# Mutations in a minibinder against a Streptomyces PLAT domain-containing protein

The starting design is a 91-residue minibinder that lays its β-strands against a PLAT domain-containing protein from Streptomyces.

Target sequence: MRLRSKSMLFVAASVAFLSATTITSASAATGVVLSAETTGAFGDAYVTFASRTYASKIEFRSVDTLADGHHARLRLITKRSNGVQATWPWRINYGGKGAQPEWTTSLTDKEGIAEVRLQVCRGEGDALINCVYSDWRSNGLA

Starting binder: MTVELKVDGLRVKVTKKNGRLRIEITPRDKTYRFKAIKQNSTSSVLVVVNEDSDSSSSSVGGIYIRAFRLPDGRYAVVIYYRGRHFEIEIA

A model of the two together, with the target as the first chain:
């Protein structure tokens, strides 16, 4: 078992793992989890890859964590093998503190999807107040 | 299988049984009282990921949790609480 925290808490409480040694048979469709938090906004996403160029399912959740009249938003960022990054459409949570809407979509990049990360922001209108990125996660089929 | 973790005033108990993942989060002290929707004496959050589902989410008392079934049969759990978040992988 492995725990990650941006607030400095990393706990690798793990049974000696088969997960690294068994992923070769399960890599036909690789799934990765993204998450990030900043003041007033938390988000996570689950990305399922079907090929080097295709994320067949992306499940977003935005959480508004502050009662200040602003909104939370998030988007996926992708990176190609050559390092070129692409940004994808925002998902915006206008529901106020405690609202946690979800969205499901898919994504194709014919130049390849080598890595993905989530960008999470607090915003007002079109303005971004504070933002954070998740760690990058790799496409196991890239 | 059952694993228990203690994280920032929370006790996180994870049980994997019969193709289901159950996650129970309980506050470790009185300063983290959860507001249950039904106002009963229950002080924990329960999330279950069933065999026919890729994810499940729940929230109470400012705790936001989502659990995911990964393609290789492992699970990932994301927890947000008090301005911090945690990712847990479960075999």
């Amino acid at each position: 078992m492995r725990l990650r925290s941006k607030s400095m808490l990393f706990v690798a409480a793990s049974v000696a793992f088969l997960s690294a040694t068994t992923i070769t048979s399960a890599s036909a469709a690789t799934g990765v989890v993204l998450s990030a938090e900043t003041t007033g906004a938390f988000g996570d996403a689950y990305v399922t890859f079907a090929s080097r160029t295709y994320a067949s399912k992306i499940e977003f959740r935005s959480v508004d964590t502050l009662a200040d009249g602003h909104h939370a938003r998030l988007r996926l960022i992708t990176k190609r093998s050559n390092g070129v990054q692409a940004t994808w459409p925002w998902r915006i949570n206008y529901g106020g503190k405690g609202a946690q809407p979800e969205w499901t979509t898919s994504l194709t990049d014919k130049e390849g999807i080598a890595e993905v990360r989530l960008q999470v922001c607090r915003g007002e209108g079109d303005a971004l107040i504070n933002c954070v990125y998740s760690d990058w996660r790799s496409n196991g089929l890239a | 299988m059952t694993v228990e973790l203690k994280v920032d005033g929370l006790r996180v108990k994870v049980t994997k049984k019969n193709g289901r993942l159950r996650i129970e989060i309980t506050p470790r002290d009185k300063t983290y009282r959860f507001k249950a929707i039904k106002q009963n004496s229950t002080s924990s959050v329960l999330v279950v990921v069933n065999e026919d589902s890729d994810s499940s989410s729940s929230s109470v008392g400012g705790i936001y949790i989502r659990a995911f079934r990964l393609p290789d049969g492992r699970y990932a759990v994301v927890i947000y609480y008090r301005g911090r978040h945690f990712e847990i992988e479960i075999a």

Binder Y64, F68, L70, V78, Y80 and H85 cover a target surface that includes V33, S35, F42, Y46 and V63. Binder R66 forms salt bridges with target D44 and E59, while the binder's first and last strands meet the target's N-terminal segment.

All structures and binding effects here come from a model, and experiments might show something different. Each mutant is built on and compared with the reference, the best design up to that point. Mutations are always in the binder.

## T42D

Predicted binding is unchanged by T42D. Neither threonine nor aspartate at this loop position keeps in contact with the target, so the added negative charge has no evident partner. The starting design remains the reference.

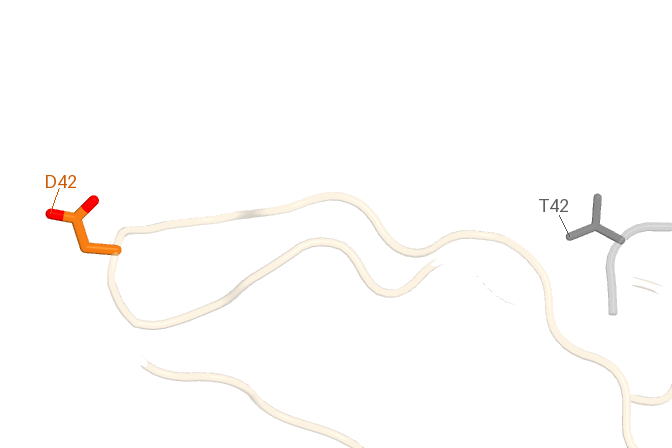
T42D, with no target residue near enough to draw; close-ups show the old side chain in gray, the new one in orange and target residues in blue. Here and below, any dashes link polar atoms that lie close in one sampled model; a bond that most other predictions lack is treated as absent in the text.

## V47K

The V47K mutant is predicted to bind far more tightly and becomes the reference. Position 47, on strand 5, makes no lasting target contact as valine or lysine, but the binder settles differently. Its T42, S44 and V45 now reach target K57, Y46 and E59, respectively, while the salt bridge from binder D54 to target K57 is among the contacts lost. The benefit appears indirect, and the contacts do not show how lysine causes the move.

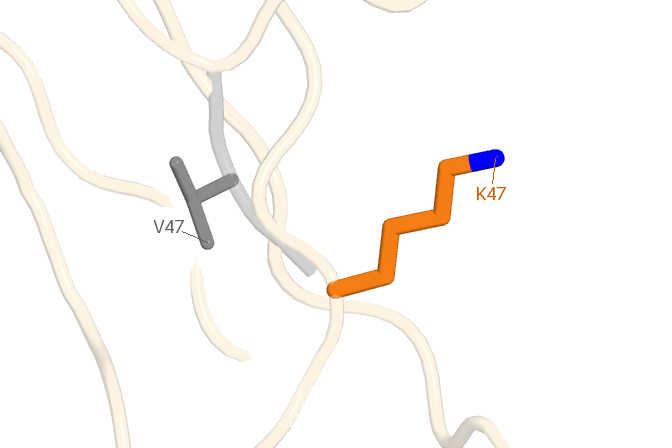
V47K, with the old binder laid onto the new pose and no target residue within drawing range.

## P71E

P71E is expected to help, and it is carried forward. The loop proline rests against target T30 and G31, whereas glutamate hydrogen-bonds to target T48 and, through a backbone interaction, to Y46. Binder S44 also gains hydrogen bonds with target K57 and E59. Unlike proline, glutamate offers a backbone NH and a polar side chain, which plausibly suit this hydroxyl-bearing patch.

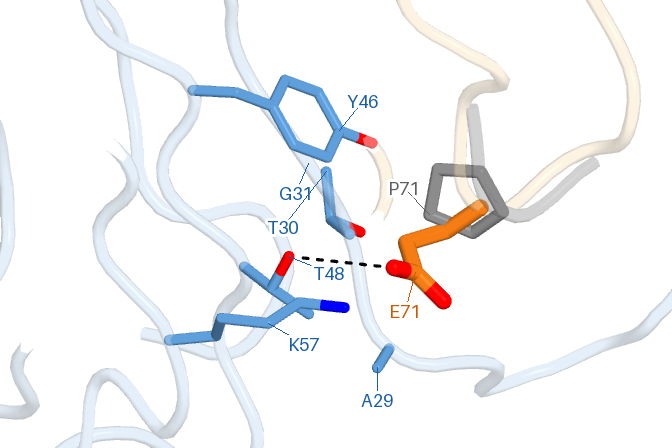
P71E among target A29, T30, G31, Y46, T48 and K57.

## S43L

With S43L, the design is predicted to bind more weakly, so serine stays. Its hydroxyl hydrogen-bonds to target E59, while leucine only grazes K57 and E59. The binder moves, and its S44 loses the bond to target K57. A hydrophobic side chain seems poorly matched to this charged pair.

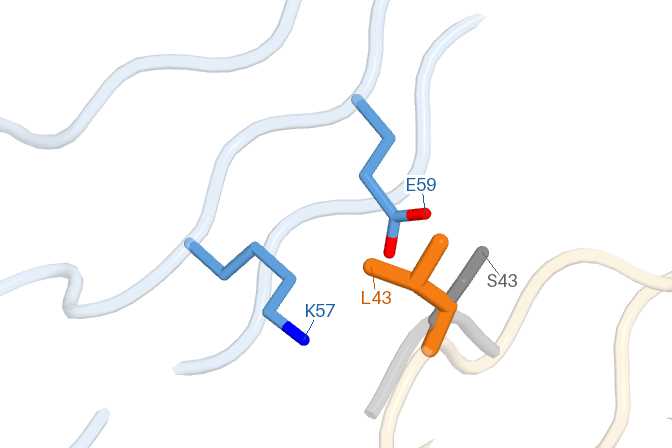
S43L beside target K57 and E59.

## F86L + E89P

Together, F86L + E89P are predicted to be neutral and are not kept. Both lie on strand 8, where position 86 has no persistent target contact before or after. Proline removes the salt bridge from binder E89 to target R2, and the binder repositions. That link to the N-terminal segment looks dispensable, though neither mutation is tested alone.

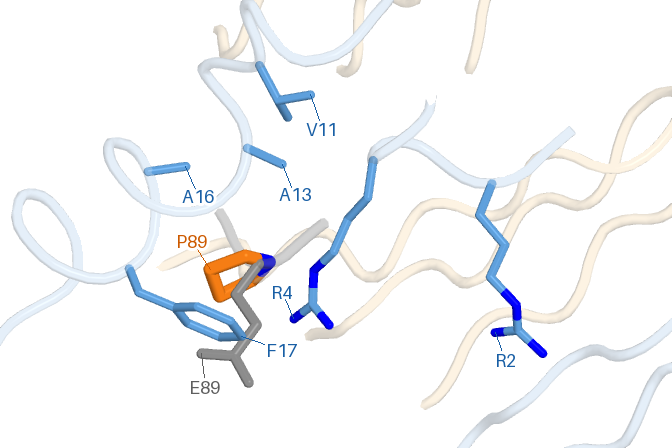
E89P with target R2, R4, V11, A13, A16 and F17.

## F68Y

F68Y leaves predicted binding about the same, and phenylalanine is retained. On strand 6, it lies against target V33 and Y46. Tyrosine keeps the Y46 contact and hydrogen-bonds to target D44, but loses V33, while binder R66 gives up its bonds to the target backbone at E59 and F60. These gains and losses may cancel.

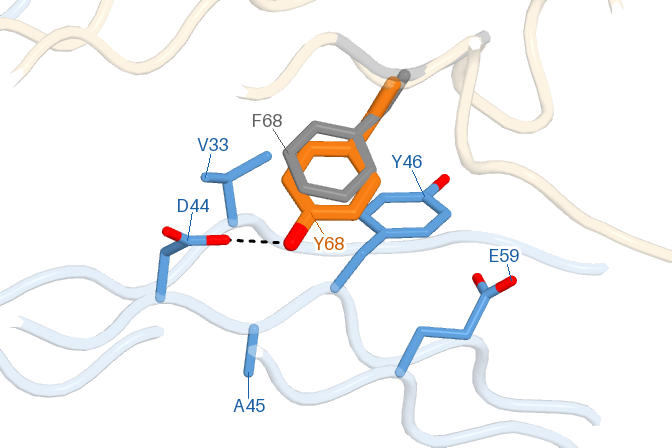
F68Y near target V33, D44, A45, Y46 and E59.

## S44N + L70F

Predicted binding is improved by S44N + L70F, making this mutant the reference. In the loop, asparagine preserves serine's contact with target Y46, its hydrogen bond to K57 and its backbone bond with E59. It trades the side-chain bond to E59 for one to target T48, which the longer amide may reach more easily.

On strand 6, leucine touches only target Y46, while the larger phenylalanine also covers G31, V32 and V33. Neighboring binder E71 now hydrogen-bonds to target Y46 through its side chain and to the G31 backbone. This comparison alone cannot divide the credit between the mutations.

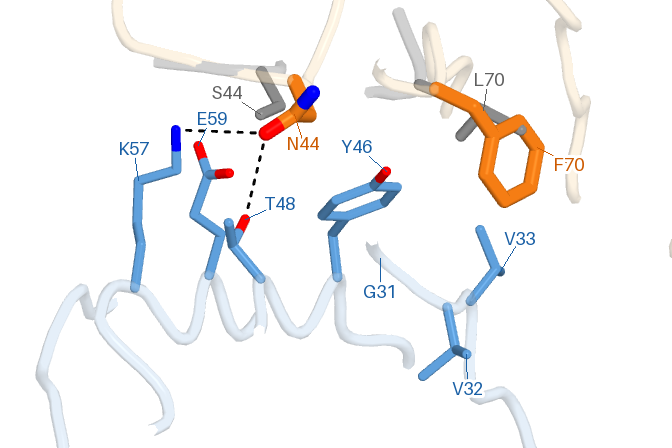
S44N + L70F with target G31, V32, V33, Y46, T48, K57 and E59.

## K17E

K17E is predicted to be neutral, and the reference stands. This strand 2 position stays off the target with either residue, which probably explains why reversing its charge matters so little.

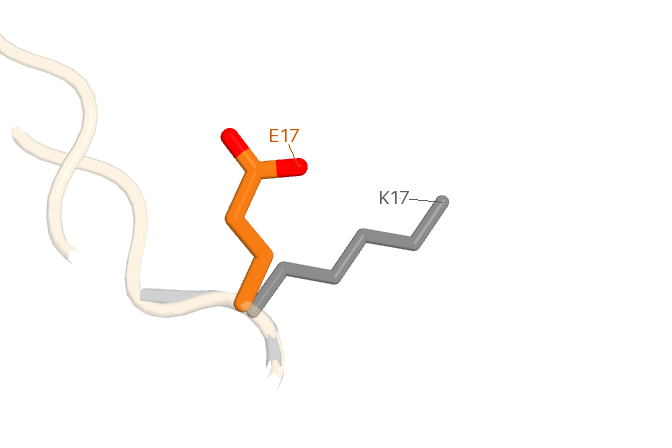
K17E, with no target residue close enough to show.

## S41P + V78T

The S41P + V78T mutant is less likely to bind, by the model, and is set aside. Loop position 41 does not engage the target in either form. On strand 7, valine sits against target S35 and F42, whereas threonine leaves them and hydrogen-bonds to D44. Losing nonpolar contact could be the cost, but so could a proline constraining the loop that holds binder residues 42–45.

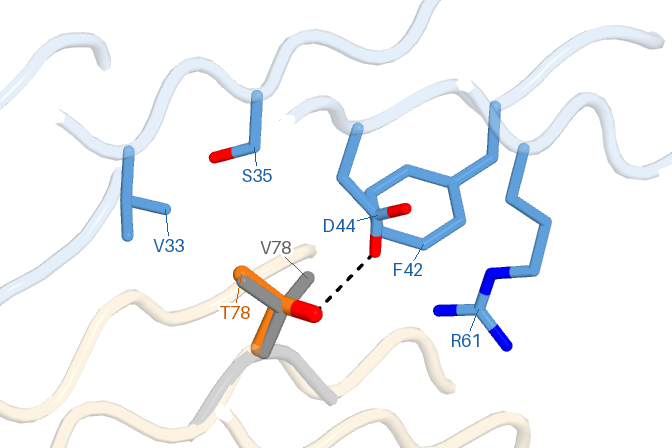
V78T with target V33, S35, F42, D44 and R61.

## R66E

R66E is expected to hurt severely, so arginine stays. In the reference, this strand 6 residue forms salt bridges with target D44 and E102 and lies along target R61 despite their shared charge. With glutamate, the model finds no reliable placement for the binder, so new contacts cannot be described. The likely cause is an acid facing the carboxylates that arginine paired with.

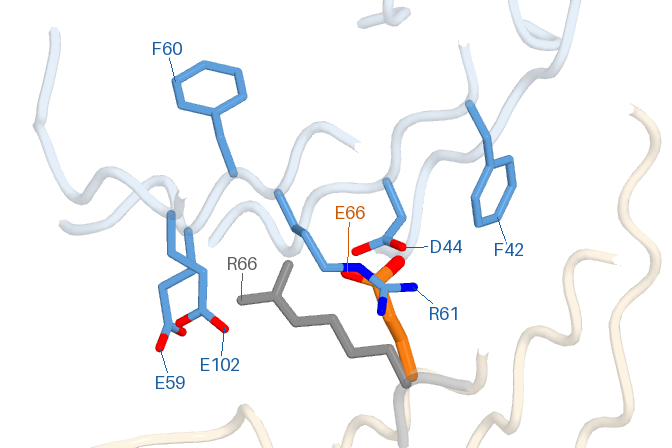
R66E laid onto the earlier design's pose, with target F42, D44, E59, F60, R61 and E102.

## I65P

Predicted binding holds steady with I65P, which is not adopted. Proline often disrupts strands, yet here on strand 6 it keeps isoleucine's backbone hydrogen bond to target R61, presumably through the carbonyl, since proline has no NH. Binder F70 and V78 lose contact with target V32 and S35, respectively, at no evident cost.

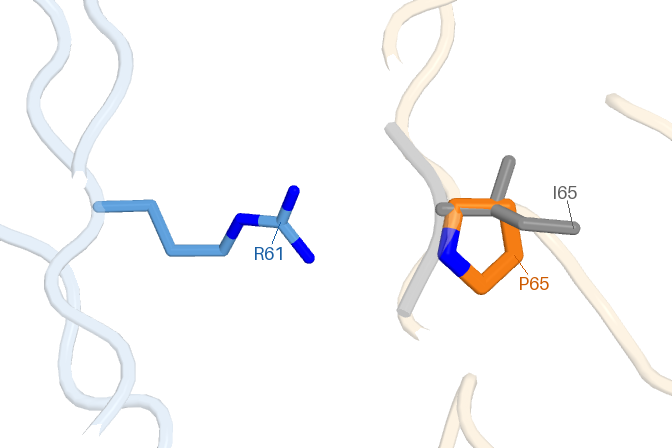
I65P next to target R61.

## G83Y

G83Y is expected neither to help nor to hurt, and glycine remains. Both residues only brush target E37 from this loop, so the large ring seems to find no surface to cover.

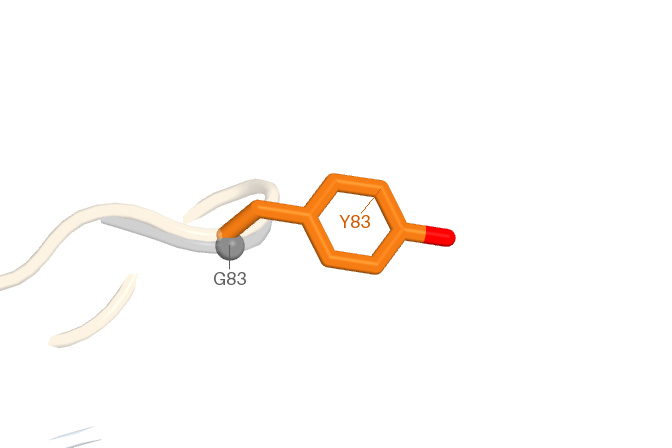
G83Y, with no target residue drawn.

## S59E

The S59E mutant is predicted to bind about as tightly as the reference and does not replace it. Serine and glutamate in this binder loop both make only glancing contact with target Q100, and the charge gains no partner.

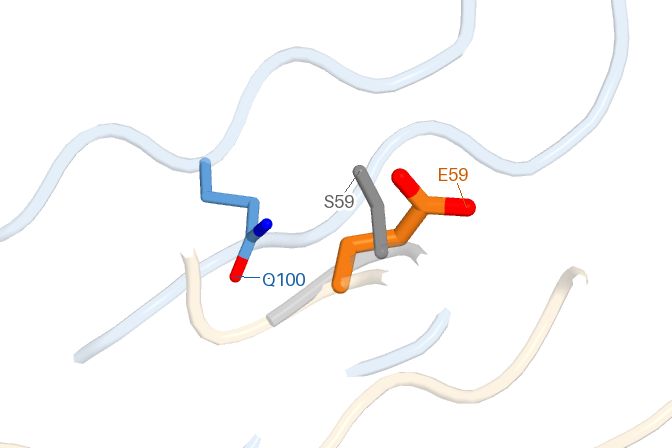
S59E near target Q100.

## P27A

By the model, P27A makes binding no more or less likely, and proline is kept. Neither residue at this loop position holds a target contact. Binder H85 picks up a contact with target K6, without apparent benefit.

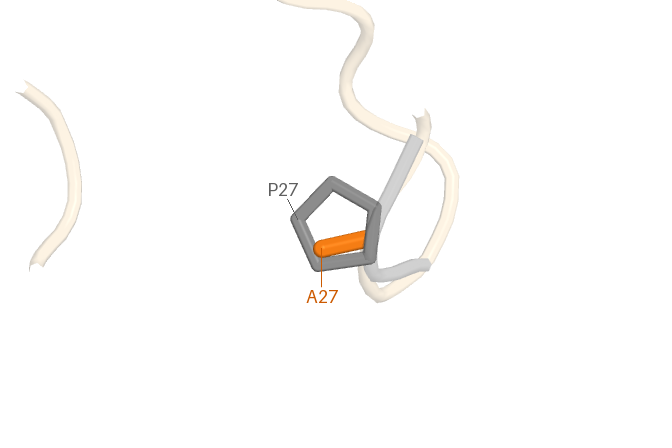
P27A, with no target residue in drawing range.

## E87R

For E87R, predicted binding is unchanged, leaving the reference as it is. On strand 8, glutamate hydrogen-bonds to the side chain and backbone of target S35 and forms a salt bridge with R137. Arginine instead lies against target V33 and bonds to its backbone, although it brings a like charge near R137. The new contacts may compensate, or this salt bridge may contribute little.

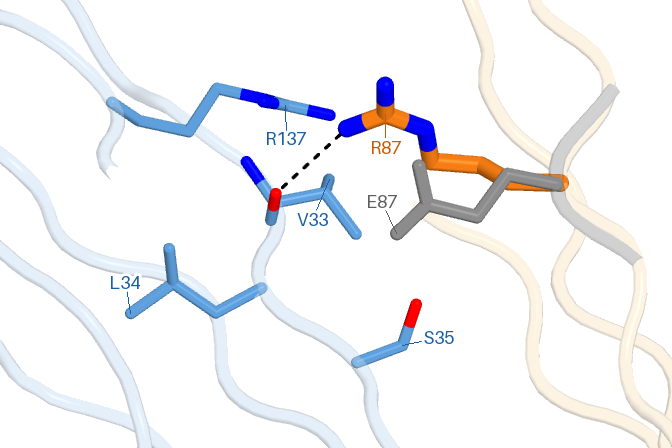
E87R with target V33, L34, S35 and R137.

## N44S

Reverting with N44S is predicted to be strongly deleterious, so asparagine stays. Serine retains the contact with target Y46 and the backbone bond with E59, but lacks asparagine's hydrogen bonds to T48 and K57. Binder E71 also loses its hold on target G31 and Y46. Because binder F70 is still present, this isolates the value of N44 in the reference and suggests that it supports a wider polar network.

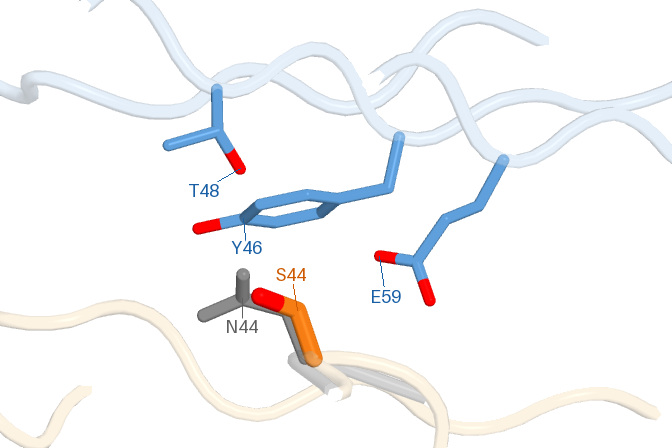
N44S beside target Y46, T48 and E59.

## S43N + N44R

Predicted binding is reduced by S43N + N44R, and the pair is not kept. N43 touches target E59 but hydrogen-bonds to K57 instead. R44 keeps the Y46 contact and backbone bond with E59, yet loses the bonds to target T48 and K57. The binder shifts, and its E71 again loses the hydrogen bonds to target G31 and Y46. The resemblance to N44S implicates the missing asparagine, though the effects of the two mutations cannot be separated.

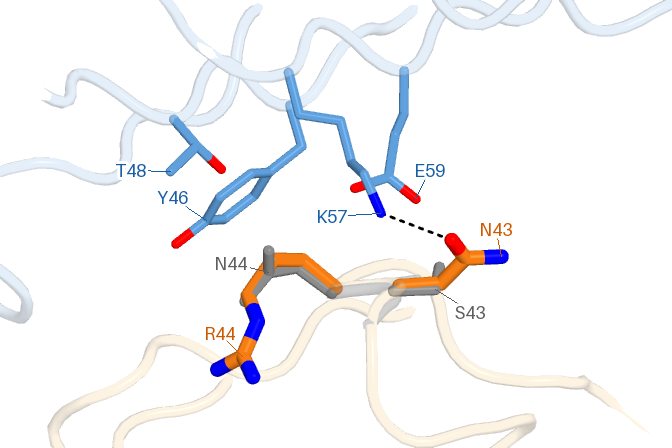
S43N + N44R with target Y46, T48, K57 and E59.

## The resulting design

The best design carries S44N + V47K + L70F + P71E. It is predicted to bind far more tightly than the start, with a confidently modelled interface on the target's strands and adjoining loops, and no lasting contact with the N-terminal segment.

Final binder: MTVELKVDGLRVKVTKKNGRLRIEITPRDKTYRFKAIKQNSTSNVLKVVNEDSDSSSSSVGGIYIRAFRFEDGRYAVVIYYRGRHFEIEIA

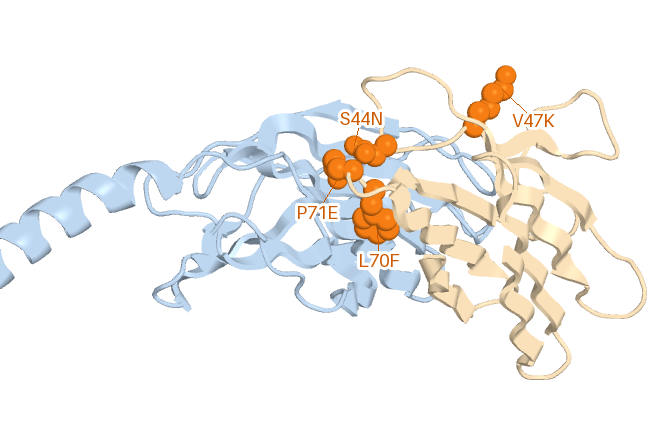
The final complex, with the target in pale blue, the binder in pale orange and the side chains that differ from the start as orange spheres.

## What this target wants

The predictions favor arginine at binder position 66, facing target D44 and E102, and asparagine at 44, bridging target T48 and K57. They also favor a small polar serine at 43 beside target E59 and glutamate at 71 near target G31 and Y46. Lysine at 47 brings a large predicted gain, apparently by changing how the binder sits.

Around these polar contacts, binder F68 and F70 cover target V33 and Y46. Tyrosine serves equally at 68, and the separate benefit of F70 is unproven. Binder V78, Y80 and H85 surround target F42, and Y64 covers target V63, although Y64, Y80 and H85 are never varied.

The predictions argue most strongly against an acid at 66 or serine at 44 alongside F70. They also disfavor leucine at 43 and the pairs S41P + V78T and S43N + N44R. The substitutions tried at binder positions 17, 27, 42, 59, 65, 83 and 87, and at 86 and 89 together, are tolerated but offer no predicted gain.